The target is a LexA repressor DNA-binding domain-containing protein from Hungatella.

Target sequence: MKERHKQIRDYIVQYTIAHGWPPSVREIGEGVGLESTSSVHLHLKQMADAGIIKMVPGQPRCITVPELVIEWKGDQENV

Starting antibody Fv, with its heavy chain (HC) and light chain (LC) each numbered sequentially: VH: EVTLKESGPALVKPTQTLTLTCTFSGFSLSNSARQLGWIRQPPGKALEWLANILWNDNKYYNPSLKNRLTISKDTSKNQVVLTMTNMDPVDTATYYCARVVNKTYDVWGQGTMVTVSS VL: DIQMTQSPSSLSASVGDRVTITCLASEDIVPLLAWYQQKPGKAPKLLIYAANLRHSGVPSRFSGSGSGTDYTLTISSLQPEDFATYYCQQYKTKEPTFGGGTKVEIK

The predicted pose of the binder on its target:
């Protein structure tokens, strides 16, 4: 796995656990030190194609890491 | 305030079955994505995971002990029960129950020491 | 299963020292790693989750770092109450495993 992709994956996991929702693309760029949103989108597309993440294009905060399994029951707050 | 307390015998003879009960308060297994787990620690040794039970009654066991362990819950009594068959002196340990949130153990009972000897 | 190897198994340190404890996983655990503190005769307490997030009430001198297979717990300035045994735990899988522990002793 590409080192940059590992950094992005780890950031997404840690952000999601800390906040209860995934980061935006802009927040990912800020979190891993990428100034260009084009560069972030390229990495995210490569990671999605490789199965490292799952994402819904055009939907904010719709990026998940498959290994981060969250079990829900109704109105349970996520941690 | 979340609390957990382990209860059961302090002394068990080899080959007998150990039954431990965890009584908890301050949360519910029936209405949350919570789990309860059992972890043991032999004197002076490291922690060893035994089993987890989920609100939906899914159960996970340490593979090396799976044939000896059974976990169950009674949500009306706020209790989880662990049984461990064919006890041996090497099973002498402090047995803890702990609440599981997202697979980490955020609140622990005080533990109960179980000695296995003749 | 995923083996967790801690090092060192024990260390001696003085109040005010910076202490570093290492935990190695047998495979990438996608920073799903927790650290616990255990004082003699007491149950473990959760310190760190997700490799670098402090649990509620944990002093800021405790910090976690790492990625992939290599993880570190750091105590920036050791206090008298920090003499304890520390355990890492992976939670990438539904079958969690603990490290062997690191005992931090007074010098």
């Amino acid at each position: 796995m590409k080192e940059r992709h590992k950094q992005i994956r780890d950031y997404i996991v840690q952000y999601t656990i800390a906040h209860g929702w995934p980061p935006s693309v802009r927040e990912i760029g800020e979190g891993v030190g990428l100034e260009s949103t084009s560069s972030v989108h390229l990495h995210l597309k490569q990671m999605a194609d490789a199965g490292i993440i799952k994402m819904v294009p055009g939907q904010p905060r719709c990026i998940t890491v498959p290994e981060l399994v969250i079990e829900w029951k109704g109105d349970q707050e996520n941690v | 305030e979340v609390t957990l307390k382990e209860s059961g015998p302090a002394l068990v003879k080899p080959t007998q079955t150990l039954t431990l009960t965890c009584t908890f308060s301050g949360f519910s297994l029936s209405n949350s994505a919570r789990q309860l787990g059992w972890i043991r620690q032999p004197p002076g040794k490291a922690l060893e995971w035994l089993a987890n039970i989920l609100w939906n009654d899914n159960k996970y066991y340490n593979p090396s002990l799976k044939n000896r362990l059974t976990i169950s819950k009674d949500t009306s009594k706020n209790q989880v029960v662990l049984t461990m068959t064919n006890m041996d002196p090497v099973d002498t340990a402090t047995y803890y129950c702990a609440r599981v949130v997202n697979k980490t153990y955020d609140v622990w009972g005080q533990g109960t020491m179980v000695t296995v000897s003749s | 299963d995923i083996q967790m190897t801690q090092s060192p198994s024990s260390l001696s340190a003085s109040v005010g020292d910076r202490v570093t404890i290492t935990c190695l996983a047998s495979e990438d655990i996608v920073p799903l790693l927790a650290w616990y503190q255990q004082k003699p005769g007491k149950a473990p307490k959760l310190l760190i989750y997700a490799a670098n997030l402090r649990h509620s009430g944990v002093p800021s001198r405790f910090s976690g770092s790492g990625s992939g297979t290599d993880y570190t717990l750091t105590i920036s300035s050791l206090q008298p109450e920090d003499f304890a045994t520390y355990y890492c735990q992976q939670y990438k899988t539904k079958e969690p495993t603990f490290g062997g522990g690191t005992k931090v002793e007074i010098k």

All structures and binding outcomes here are computed predictions, and none comes from an experiment.

## Isoleucine at LC 32

What happens with isoleucine in place of LC Leu32, which grazes the target's Val13, Ile17, Glu67 and Leu68? The variant is predicted to improve binding over the start and becomes the baseline.

Ile32 rests against target Glu67 and Leu68, and the antibody shifts. HC Asn102 meets target Ile17 as LC Leu53 leaves it, and HC Lys103 hydrogen bonds to the target backbone at Glu67. The gain may reflect this whole rearrangement.

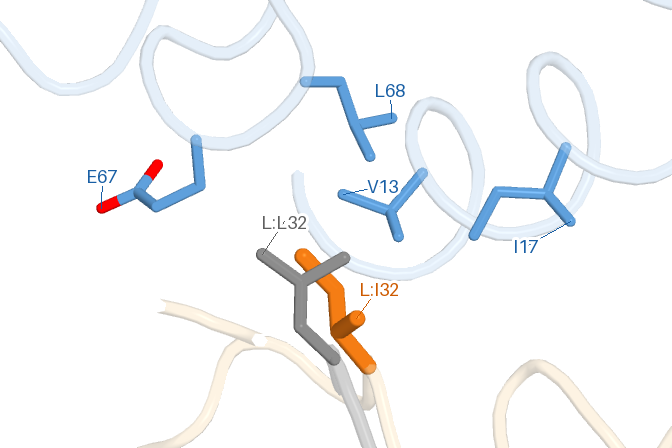
Isoleucine (orange) in place of LC Leu32 (gray), with target Val13, Ile17, Glu67 and Leu68 (blue). Each close-up shows one of several predicted models, with close polar atoms joined by dashes; the discussion ignores those that don't recur across predictions.

## Leucine at LC 52, isoleucine at LC 53

LC Asn52 brushes target Gln14, and LC Leu53 lies against target Ala18. What about leucine in place of Asn52 and isoleucine in place of Leu53? The pair brings a large predicted loss, with no reliable binding pose. Losing a polar partner for Gln14 may matter, but the two effects cannot be separated.

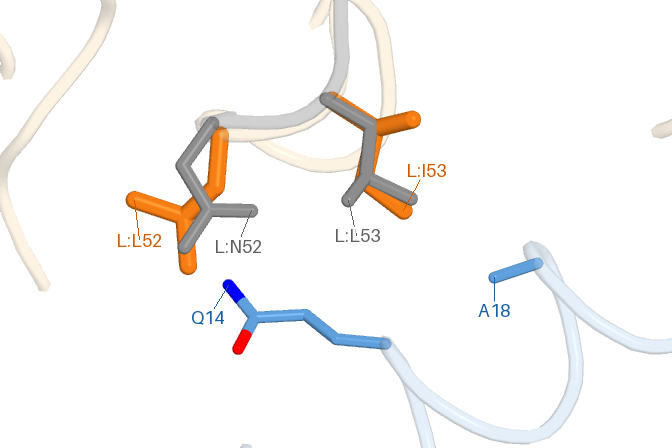
LC Leu52 and Ile53 laid onto the baseline pose, with target Gln14 and Ala18.

## Methionine at LC 32

How does methionine fare in place of LC Ile32, which contacts target Glu67 and Leu68? It is predicted to be very harmful, and the antibody's placement becomes uncertain. A longer, more flexible side chain may fit this spot less well than a compact, branched one.

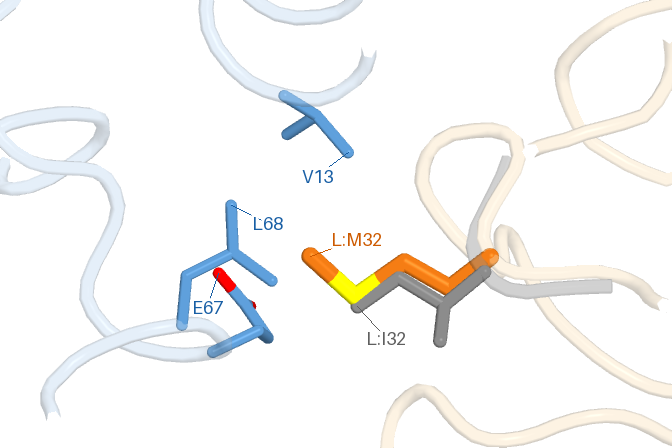
LC Met32 overlaid on the baseline pose, with target Val13, Glu67 and Leu68.

## Arginine at HC 32, valine at LC 31

HC Ser32 has no lasting target contact, while LC Pro31 sits against target Asp10 and Gln14. What follows from arginine in place of Ser32 and valine in place of Pro31? Together they are predicted to stabilize the complex, and both enter the baseline.

Val31 keeps proline's contacts and adds target Val13, while Arg32 finds no steady partner. The pose shifts, LC Asn52 hydrogen bonds to target Gln14, and HC Asn102 and Lys103 lose their recent contacts. Extra hydrophobic packing is a plausible reason, though neither replacement is tested alone.

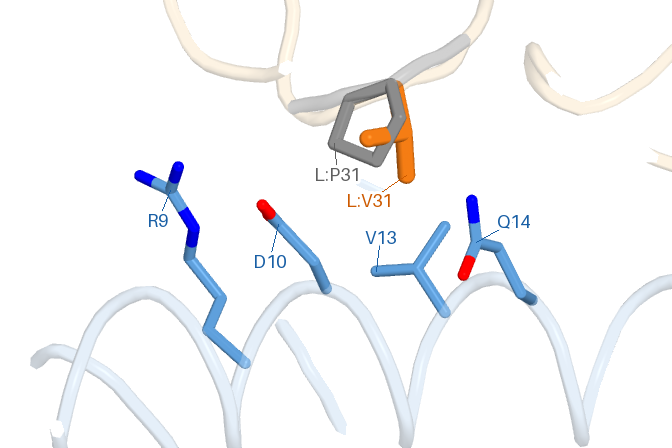
Valine in place of LC Pro31, with target Arg9, Asp10, Val13 and Gln14.

## Isoleucine at LC 31

What does isoleucine do in place of LC Val31, which touches target Asp10, Val13 and Gln14? It is predicted to impair binding severely, and no dependable pose emerges. There may be no room for another carbon against this helix.

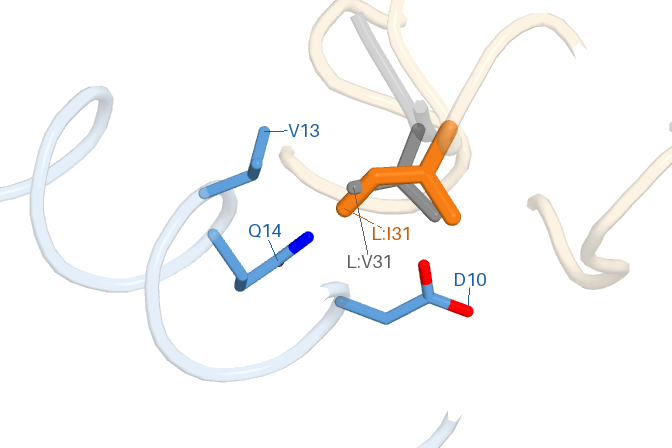
Isoleucine in place of LC Val31, with target Asp10, Val13 and Gln14.

## Leucine at LC 32

LC Ile32 now lies against target Val13 and Glu67. What if leucine returns in its place? The result is a predicted gain, so the baseline takes leucine back.

The pose shifts again, and Leu32 keeps only the Glu67 contact, which does not explain the gain. The preference between these isomers seems to depend on their surroundings, perhaps on the neighboring LC Val31.

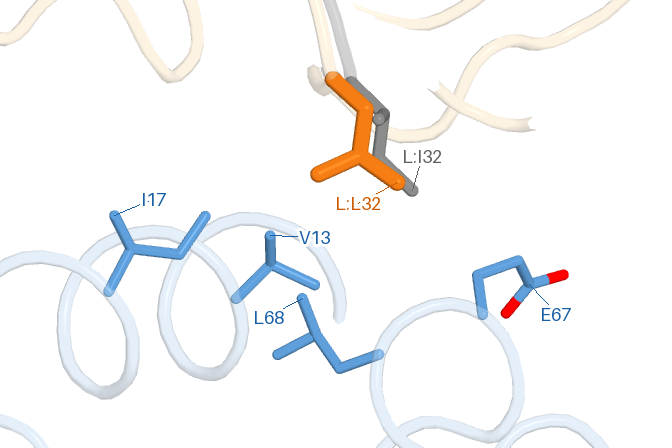
Leucine in place of LC Ile32, with target Val13, Ile17, Glu67 and Leu68.

## Tyrosine at LC 50

LC Ala50 touches target Ile17, and its backbone hydrogen bonds to target Gln14. How does tyrosine do in its place? It is predicted to destabilize the complex greatly, leaving the pose unresolved. Alanine probably allows a close approach to the helix that a ring obstructs.

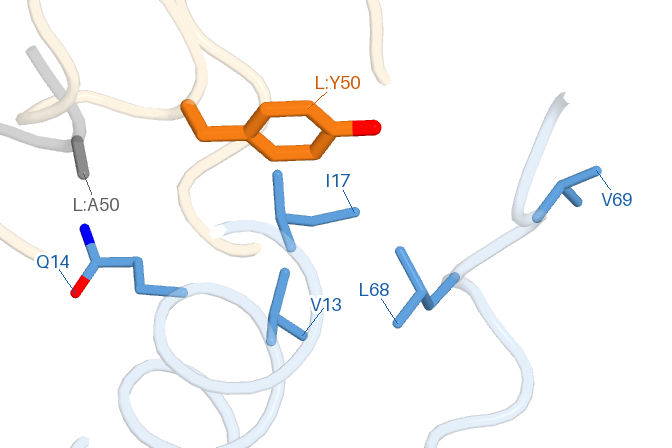
Tyrosine in place of LC Ala50, with target Val13, Gln14, Ile17 and Leu68.

## Methionine at HC 56, tyrosine at LC 50

What about methionine in place of HC Asn56, which contacts target Trp72, together with tyrosine in place of LC Ala50, beside target Gln14 and Ile17? The predicted loss is again large, with no trustworthy pose. Tyrosine alone is enough for such a loss, so methionine's effect remains unknown.

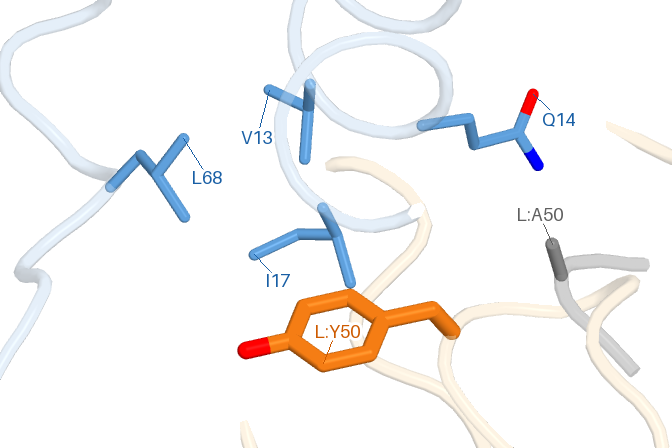
LC Tyr50 in the double variant, with target Val13, Gln14, Ile17 and Leu68.

## Aspartate at LC 30

LC Val30 nestles against target Arg9 and Glu67. What comes of aspartate in its place? This replacement is predicted to be very harmful, and the contacts cannot be read reliably. Aspartate could pair with Arg9, but repulsion from Glu67 and lost nonpolar packing may outweigh that.

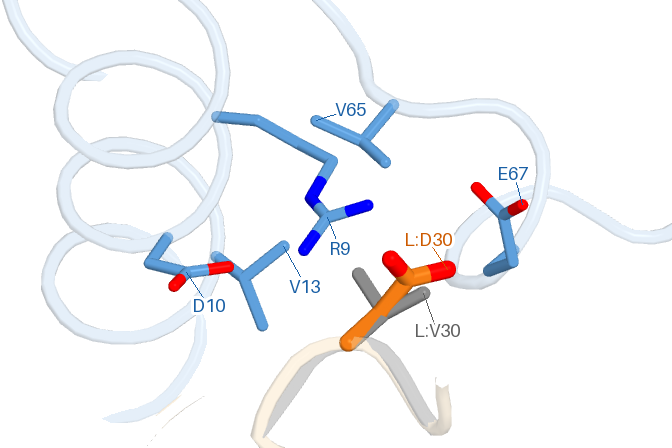
LC Asp30 laid onto the baseline pose, with target Arg9, Asp10 and Glu67.

## Alanine at LC 30

And alanine in place of LC Val30, against the same target Arg9 and Glu67? A large predicted loss follows. Ala30 keeps Arg9 but loses Glu67, while LC Leu32 picks up target Val13. Alanine seems too short to bridge valine's two partners.

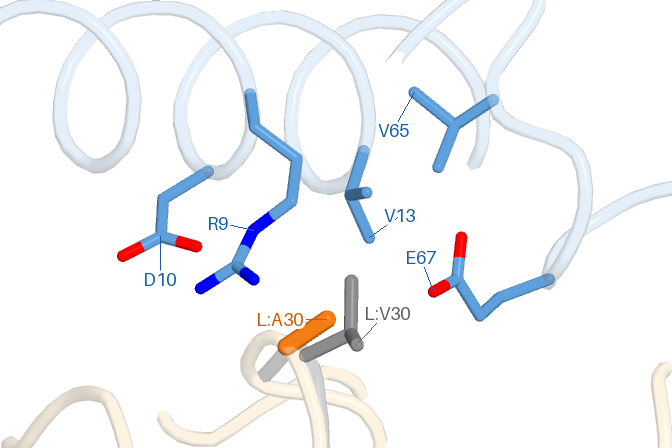
Alanine in place of LC Val30, with target Arg9, Val13 and Glu67.

## Leucine at HC 103

HC Lys103 skims target Glu67 and Leu68. What does leucine do in its place? It is predicted to impair binding sharply and gives no clear pose. Such light contacts do not explain this, though a positive charge near Glu67 may be useful.

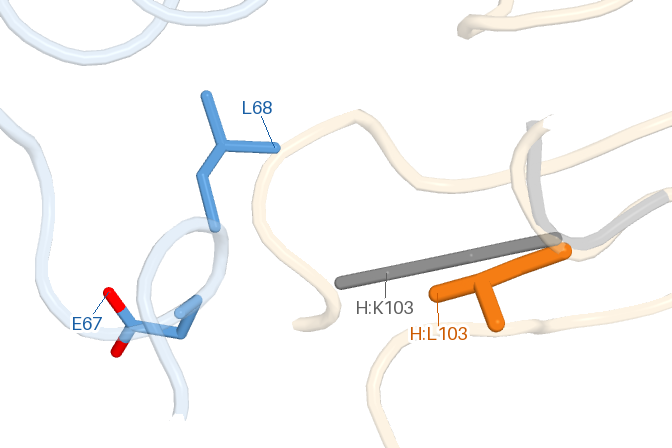
HC Leu103 overlaid on the baseline pose, with target Glu67 and Leu68.

## Leucine at LC 94

How does leucine fare in place of LC Lys94, which leans on target Trp72? It is predicted to be harmless but no better, so the baseline stands. Leu94 only grazes target Glu71, while HC Lys103 gains packing and a salt bridge there, possibly offsetting the lost Trp72 contact.

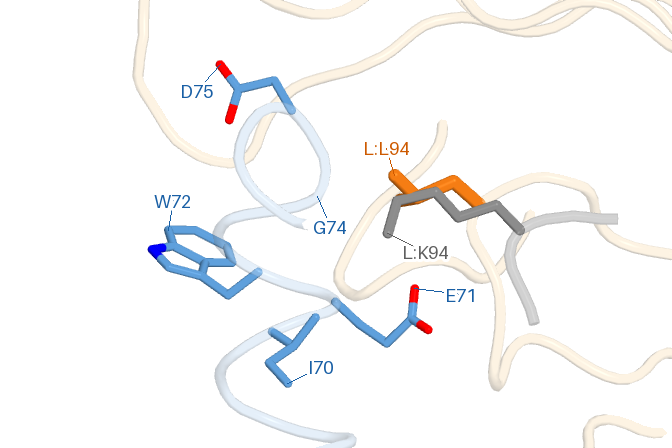
Leucine in place of LC Lys94, with target Ile70, Glu71 and Trp72.

## Aspartate at HC 56

What about aspartate in place of HC Asn56, another neighbor of target Trp72? Predicted binding is about the same, and the baseline keeps asparagine. Asp56 makes no stable target contact, suggesting that this touch on Trp72 contributes little.

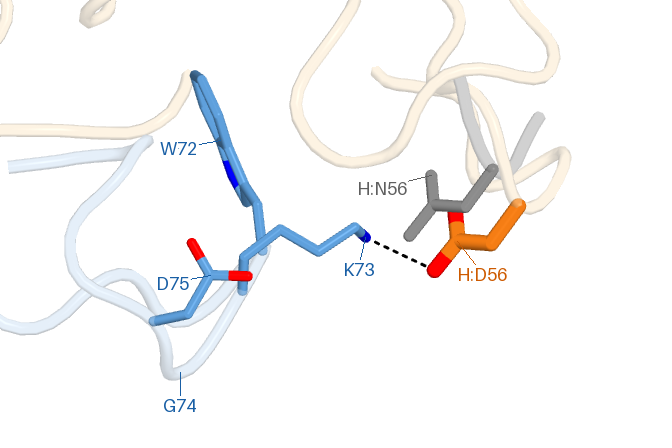
Aspartate in place of HC Asn56, with target Trp72, Lys73, Gly74 and Asp75.

## Arginine at LC 30

What happens with arginine in place of LC Val30, next to target Arg9 and Glu67? The variant is predicted to destabilize the complex strongly, and its pose is uncertain. Arginine could attract Glu67, but it is probably too bulky here and may repel Arg9.

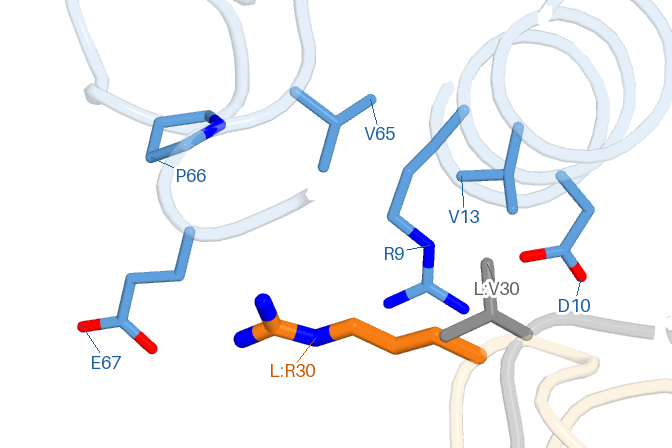
Arginine in place of LC Val30, with target Arg9, Val65 and Glu67.

## Isoleucine at LC 30

How does isoleucine in place of LC Val30 suit target Arg9 and Glu67? It is predicted to be harmful, though less so than the other replacements here, and valine stays. Both contacts survive and LC Leu32 gains target Val13, so the contacts do not account for the loss. The extra carbon may strain a snug fit.

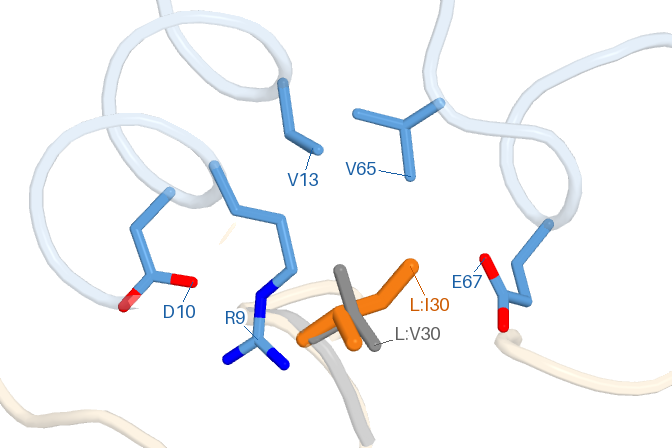
Isoleucine in place of LC Val30, with target Arg9, Val13 and Glu67.

## Phenylalanine at LC 91

LC Tyr91 makes glancing contact with target Ile17. What does phenylalanine do in its place? It is predicted to be helpful and joins the baseline.

Phe91 has no persistent target contact itself, but HC Asn102 now reaches target Ile17 and LC Leu32 reaches target Val13. Removing the hydroxyl may act indirectly, letting nearby loops settle against the helix.

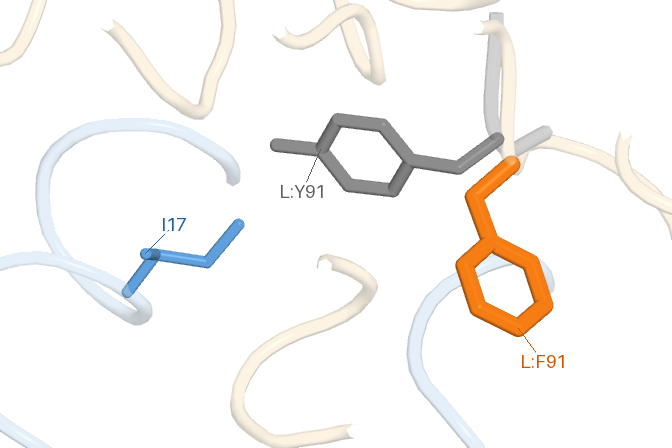
Phenylalanine in place of LC Tyr91, with target Ile17.

## Tyrosine at LC 32, tryptophan at LC 50

LC Leu32 contacts target Val13 and Glu67, and LC Ala50 meets target Gln14 and Ile17. What follows from tyrosine in place of Leu32 and tryptophan in place of Ala50? The predicted loss is large, with no credible pose, and neither is kept. Either ring could crowd the interface, and this variant cannot tell them apart.

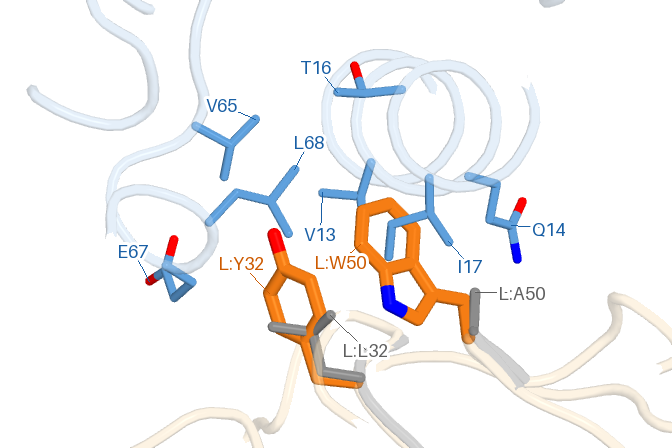
LC Tyr32 and Trp50 laid onto the baseline pose, with target Val13, Gln14, Ile17 and Glu67.

## What the predictions favor

The best design carries HC Arg32, LC Val31 and LC Phe91, a large predicted gain over the start.

Its sequence: VH: EVTLKESGPALVKPTQTLTLTCTFSGFSLSNRARQLGWIRQPPGKALEWLANILWNDNKYYNPSLKNRLTISKDTSKNQVVLTMTNMDPVDTATYYCARVVNKTYDVWGQGTMVTVSS VL: DIQMTQSPSSLSASVGDRVTITCLASEDIVVLLAWYQQKPGKAPKLLIYAANLRHSGVPSRFSGSGSGTDYTLTISSLQPEDFATYYCQQFKTKEPTFGGGTKVEIK

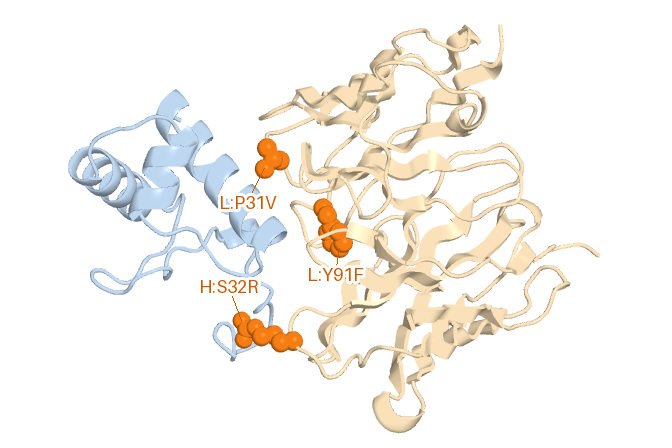
The final complex, with the target pale blue, the binder pale orange and side chains that differ from the start as orange spheres.

The predictions favor a binder whose light chain fits closely against the target's helical face from Arg9 to Ala18, and against Glu67. Compact, branched hydrophobic residues form the center: valine at LC 30 and 31 and, alongside them, leucine at LC 32. LC 50 does best as a small alanine, with LC Tyr49, LC Leu53 and HC Asn102 helping to cover target Ile17. Phenylalanine is preferred to tyrosine at LC 91.

Polar contacts complete the modelled interface. LC Asp28 forms a salt bridge with target Arg9, while LC Asn52 and the LC Ala50 backbone hydrogen bond to target Gln14. HC Lys103 hydrogen bonds to the backbone of target Glu67.

The predictions argue against charge or a change of size at LC 30, extra bulk at LC 31 or 50, methionine at LC 32, leucine at HC 103, and pairing LC Leu52 with Ile53. HC 56 and LC 94, near target Trp72, each tolerate a replacement and appear less demanding.